# Mutations in a minibinder designed against a TonB C-terminal domain

The target was a TonB C-terminal domain-containing protein from unclassified Puniceicoccaceae.

Target sequence: MSAAFGLGGFSTRPDAMAEMKEFFMVSELDEKPRMINFVRPEKPFLLRKDRVSGYTRVRFRVDENGDMLRIERFTETTHPILEDSVRAVFKRWKMTEPRKNGRPVKAIVELPIKF

Starting binder sequence: GVSEEALKRAFSKYRDYAKENGKHPFEFSTEEVLAFIENHLTEEERANLREYAGPAAKDDEDFVQHFFIAFTLFIA

Backbone model:
Amino acid sequence: MSAAFGLGGFSTRPDAMAEMKEFFMVSELDEKPRMINFVRPEKPFLLRKDRVSGYTRVRFRVDENGDMLRIERFTETTHPILEDSVRAVFKRWKMTEPRKNGRPVKAIVELPIKF
Amino acid sequence: GVSEEALKRAFSKYRDYAKENGKHPFEFSTEEVLAFIENHLTEEERANLREYAGPAAKDDEDFVQHFFIAFTLFIA
């Protein structure tokens, strides 16, 4: 897909898009990243007290080194308070270095956290 | 290294198992997931799961958490 716009126009070629792309989805990476330092979020007292299980799915950004950048959003959550538990430890997580065509890249990852 | 094909087979079996039991994949307890791994996977699949998720896991609960993470990453 391309759009002519402004001086000299622009066209998005597959190679140019790949080079300008800031974040890659996990499906685009050379291999699936792994969580190598996972700090488990604390189960909130309200859920522990009632012996309630739950989960949340978090979508977030990872840099070229596998370090956590920021949370984009929670895509599925059984109990809203679980999201706070994830936020409390998120920056302490680390994943393997995402790679595309052998080069370190930034990635968008979505994974579940079970409580 | 780890066999992506073996991991995908293991996770496909888990997805089917969850469906057969009428449960969401994330509703299984740690004990239930470990029993699934022991009883419904091949030795090859178990070995690849341990190699992929085991080094980062401090206990069984941690291992199963990594199992759920890998499940999501390998099952589109």

All complex structures and effects on binding described here were computed, not measured.

## Y52R and T72A

In the starting design, the first reference, Y52 of binder helix 3 lay against target R34 and hydrogen-bonded to the backbone of target P33. T72, in helix 4, touched target P112. The Y52R/T72A variant outperformed it in silico and became the reference.

R52 stayed against target R34 despite their like charges, and A72 still met target P112. Binder T30 and E61 gained polar contacts with target K114, while binder H24 left target Y55. Alanine may suit the nonpolar proline ring better than threonine does, but neither mutation was tested alone.

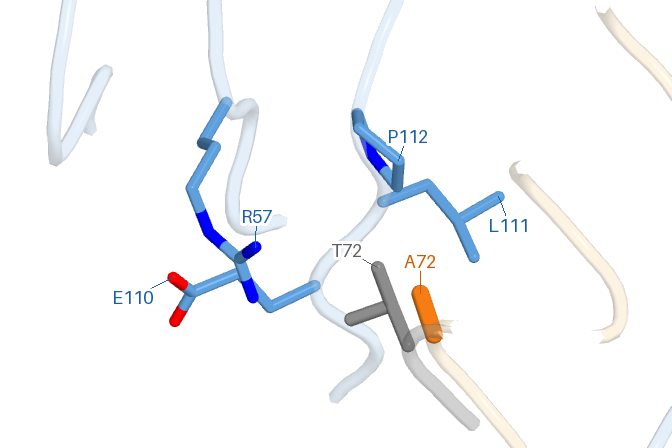
T72A beside target R57, E110, L111 and P112, with the old side chain gray, the new one orange and target residues blue. The close-ups each come from a single predicted structure, whose polar contacts are dashed; only those that persist from model to model count as bonds in the text.

## R52Y, A53F and F68Y

R52Y restored the tyrosine beside target R34, A53F enlarged a helix 3 residue with no stable target contact, and F68Y added a hydroxyl to a helix 4 ring resting on target K114. This variant was predicted to bind more weakly than the reference.

Y52 and Y68 kept the same partners, and F53 found none. Binder T30 and E61 lost target K114, and binder H66 left target F38. The cost could not be assigned to one mutation.

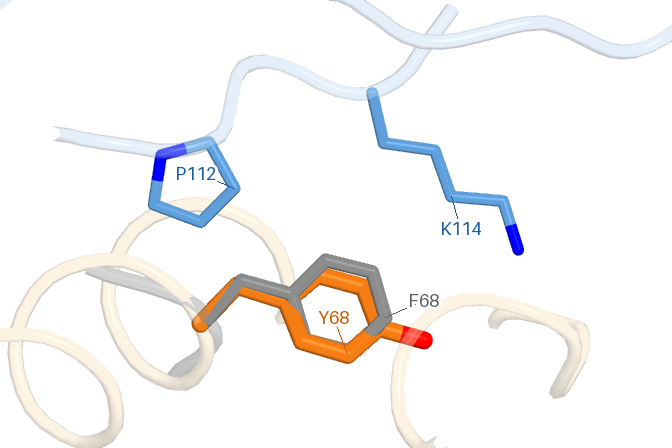
F68Y with target P112 and K114.

## E61S and Q65E

Both mutations fell in helix 4. E61 formed a salt bridge with target K114, while Q65 lay against target F38 and I113 and hydrogen-bonded to the backbone of target P112 and K114. The variant underperformed in silico and was dropped.

S61 hydrogen-bonded to target R40. E65 retained target F38 but lost the backbone bonds. Unlike glutamine, glutamate cannot donate a hydrogen bond to a backbone carbonyl, which plausibly contributed.

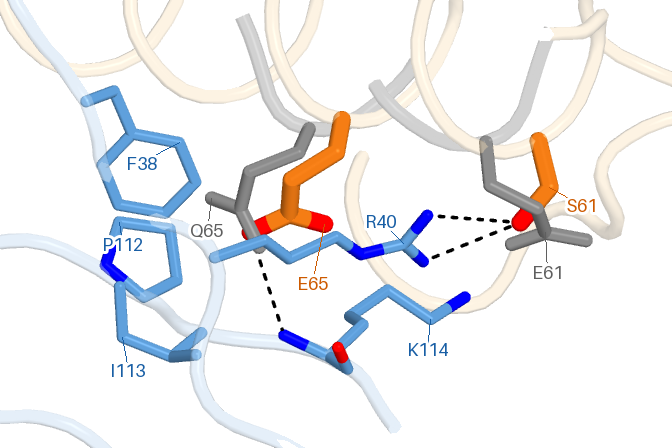
Q65E and E61S with target F38, R40, P112, I113 and K114.

## T30H, E61Y and V64W

These mutations placed aromatic side chains around target K114, which had a hydrogen bond from T30 in helix 2, a salt bridge from E61 and a glancing contact from V64 in helix 4. The variant was expected to be a much weaker binder and was set aside.

H30 made no lasting contact, Y61 lay against target R40 and bonded to the target K114 backbone, and W64 rested on that lysine. Added bulk apparently made a poor substitute for polar partners on this basic surface.

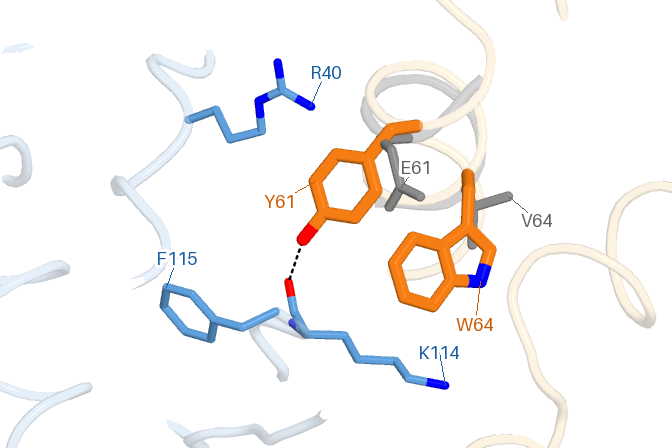
E61Y and V64W with target R40, K114 and F115.

## I69M

I69, in helix 4, sat against target F38 and L111. With methionine there, the binder was predicted to bind more tightly, and I69M was carried forward.

M69 kept both contacts and also reached target M35. Its longer, unbranched side chain probably filled this hydrophobic patch more completely.

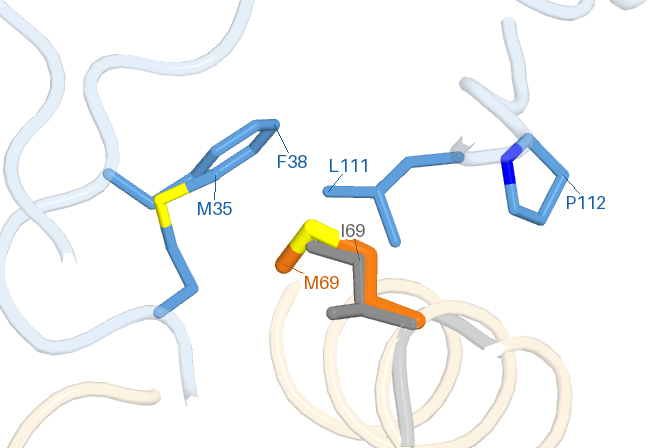
I69M with target M35, F38, L111 and P112.

## F26Y

Binder loop residue F26 rested on target R57 and P112. F26Y performed about as well as the reference in silico and was not retained.

Y26 added contact with target Y55 and a backbone hydrogen bond to target K114, while binder T30, E61 and V64 lost that lysine. The site seemed to accept either ring.

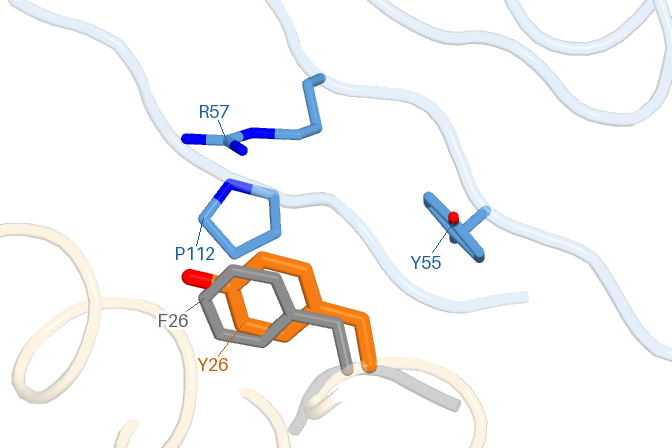
F26Y with target Y55, R57 and P112.

## V64R

V64 in helix 4 now lay against target K114. Replacing it with arginine left predicted binding essentially unchanged, and the reference stood.

R64 kept the contact but brought a positive charge near the lysine, which lost its bonds to binder T30 and E61. Binder H24 and F26 engaged target Y55, possibly offsetting this.

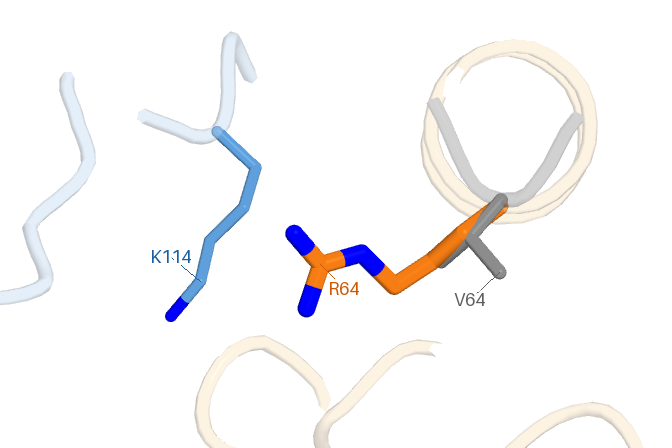
V64R with target K114.

## F28D

F28, in the same binder loop as F26, only grazed target K114. The F28D variant was expected to bind comparably to the reference and was not adopted.

D28 was just as peripheral and formed no salt bridge, suggesting that this side chain contributed little to the interface.

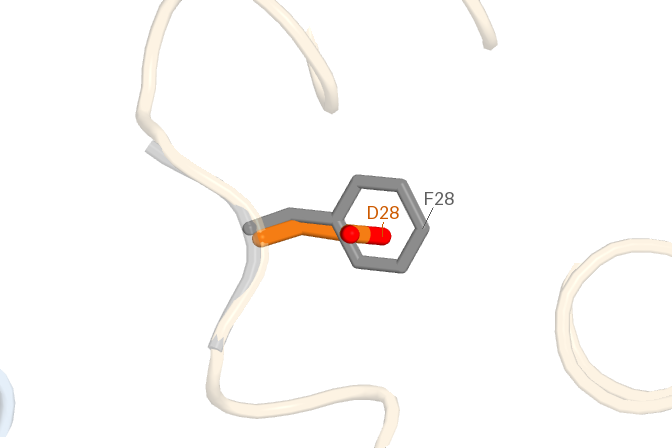
Close-up of F28D, with no target residue near enough to be drawn.

## Q65R

This mutation changed only Q65, the helix 4 residue that touched target F38 and I113 and bonded to the backbone of target P112 and K114. The variant underperformed severely in silico and was discarded.

No reliable binding pose emerged, so new contacts could not be read. Arginine is probably too long to reproduce the glutamine's hydrogen bonds, and it brings positive charge near target R40 and K114.

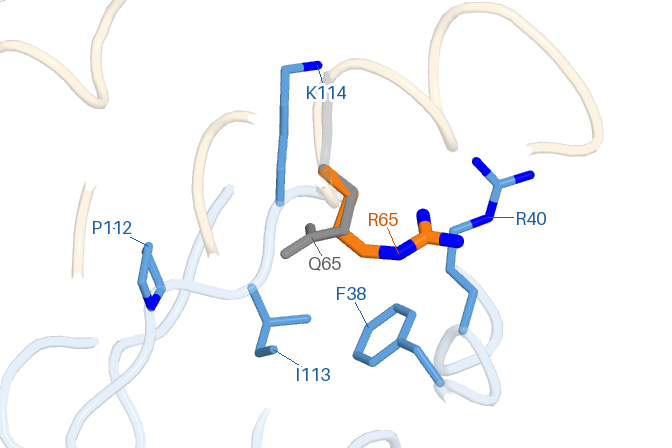
Q65R, laid onto the reference pose, with target F38, R40, P112, I113 and K114.

## F28D, Q65R and A76Q

Here Q65R was combined with F28D at the edge of the interface and A76Q at the binder's C-terminus. A76 had touched target V26 and bonded through its backbone to target K32. Predicted binding was weaker than for the reference, which was kept.

This time a pose was obtained. R65 bonded to the target K114 backbone but lost target F38 and P112 and sat close to the like-charged target R40, again suggesting a poor fit. D28 made a backbone hydrogen bond to target K114, and Q76 exchanged its contacts for a bond to the target E110 backbone. Either might have softened the effect of Q65R.

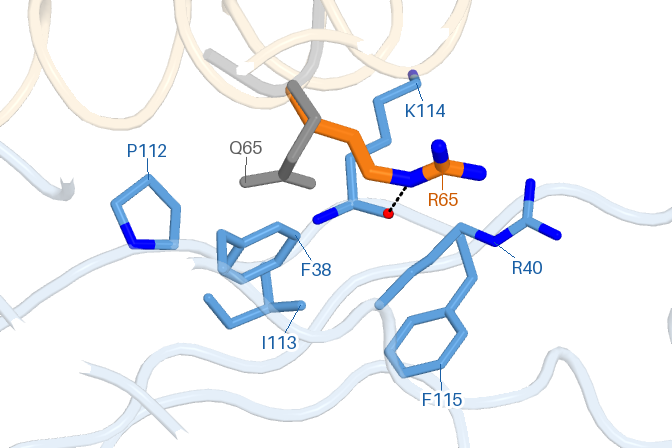
Q65R with target F38, R40, P112, I113, K114 and F115.

## M69L and L73D

In helix 4, M69 covered target M35, F38 and L111, and L73 lay against target V26 and L111. The double mutant was predicted to bind far more weakly and was not pursued.

L69 no longer reached target M35, D73 merely brushed target K32, and binder F74 and A76 lost contacts nearby. A carboxylate facing a hydrophobic patch is costly and was the likelier cause, although the mutations were not separated.

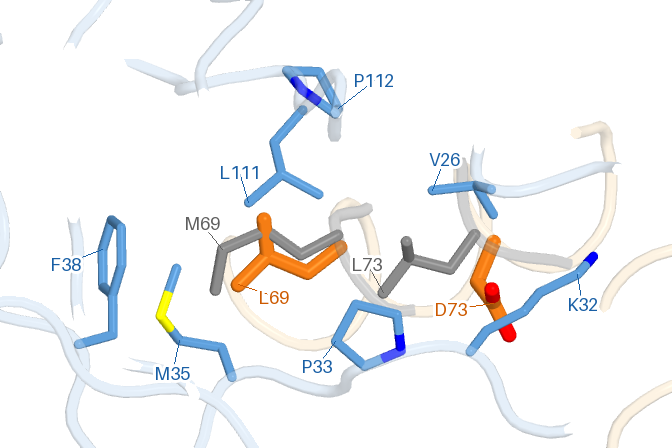
M69L and L73D with target V26, K32, P33, M35, F38, L111 and P112.

## R46Q, R50K and I75N

R46 and R50 in helix 3 and I75 in helix 4 had no persistent contact with the target. The variant was expected to be a stronger binder and became the reference, with all three mutations.

The new residues did not engage the target either, so direct contacts did not explain the gain. Elsewhere, binder H24 and F26 engaged target Y55, and binder T30 and E61 released target K114. Reduced positive charge or a subtle shift in pose may have helped.

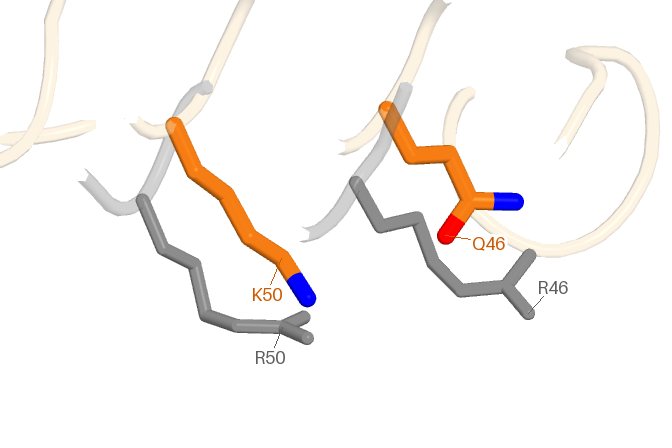
Close-up of R46Q and R50K, with no target residue near enough to be drawn.

## F74M

F74, near the end of helix 4, rested on target K32. F74M underperformed the reference in silico, so phenylalanine stayed.

M74 hardly met the lysine, and binder H24 lost target Y55. A flat ring probably offers the lysine's aliphatic stem a better surface than flexible methionine does.

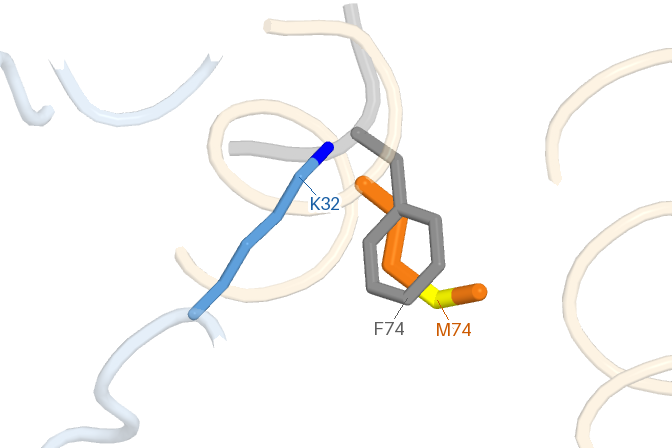
F74M with target K32.

## F68D, M69L and A76W

F68 lay on target K114, M69 on target M35, F38 and L111, and the terminal A76 on target V26. Together, the mutations gave what was expected to be a far weaker binder, and none was kept.

D68 formed a salt bridge with target K114, and L69 here retained all of methionine's partners. W76 had no stable contact, however, and binder H24 and F26 lost target Y55 and R57, respectively. The new charge pair apparently could not offset the combined changes.

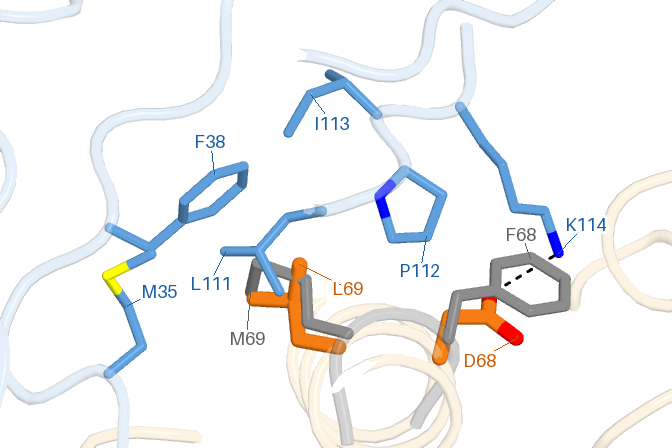
M69L and F68D with target M35, F38, L111, P112, I113 and K114.

## F26Q, Q65M and F68Y

Loop residue F26 touched target Y55, R57 and P112. In helix 4, Q65 bonded to the backbone of target P112 and K114, and F68 lay on target K114. This variant fell far below the reference in silico and was dropped.

The complex could not be modelled with confidence. Losing both the ring at 26 and the amide at 65 plausibly removed the binder's hold on this target strand.

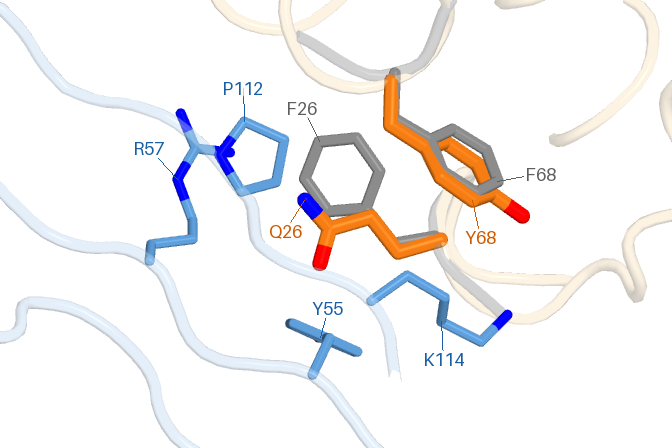
F26Q and F68Y, laid onto the reference pose, with target Y55, R57, P112 and K114.

## E27Y, E61F and L73Y

Loop residue E27 skimmed target Y55 and K114. In helix 4, E61 now formed a salt bridge with target R40, and L73 touched target V26 and L111. Much weaker binding was predicted, and the reference was unchanged.

Y27 met target Y55, F61 lay on target R40 and F115, and Y73 spread across target V26, K32, P33, V109 and L111, bonding to the P33 backbone. However, the salt bridge was gone and binder F74 lost target K32. Broader contact may have come with crowding and poorer charge matching.

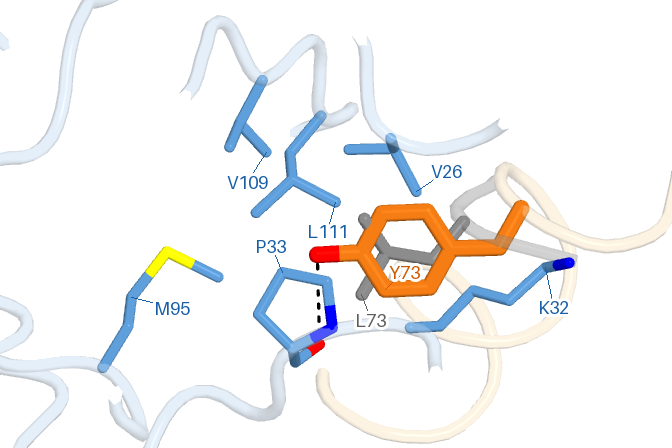
L73Y with target V26, K32, P33, M95, V109 and L111.

## Final design

The best design carried R46Q, R50K, Y52R, I69M, T72A and I75N. It had a confidently modelled interface and was predicted to bind far more tightly than the starting design.

Final binder sequence: GVSEEALKRAFSKYRDYAKENGKHPFEFSTEEVLAFIENHLTEEEQANLKERAGPAAKDDEDFVQHFFMAFALFNA

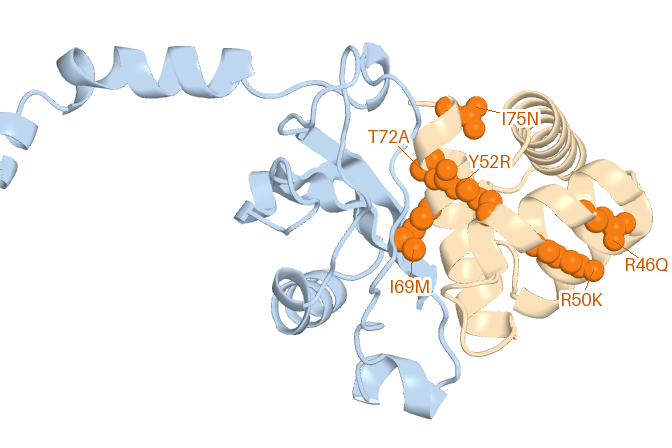
The final complex, with the target pale blue, the binder pale orange and side chains that differ from the start shown as orange spheres.

## What the predictions favored

Binder helix 4 carried most of the interface. The predictions favored glutamine at 65 to bond with the backbone of target P112 and K114, and methionine at 69 to span target M35, F38 and L111. They also favored leucine at 73 against target V26 and L111, and phenylalanine at 74 against target K32.

Around this core, the best design placed acidic D59, E61 and D62 at target R40, F68 on target K114, a small A72 at target P112 and R52 along target R34, though none was tested alone. Binder H24 met target Y55, and either phenylalanine or tyrosine suited binder position 26. Positions 28 and 64 each tolerated a charged replacement.

The predictions argued against replacing binder Q65 or F74. With less certainty, since other mutations came with them, they disfavored aspartate or tyrosine at 73, aromatics at 61, leucine at 69 and larger residues at 76. Extra bulk or a new salt bridge did not guarantee tighter predicted binding.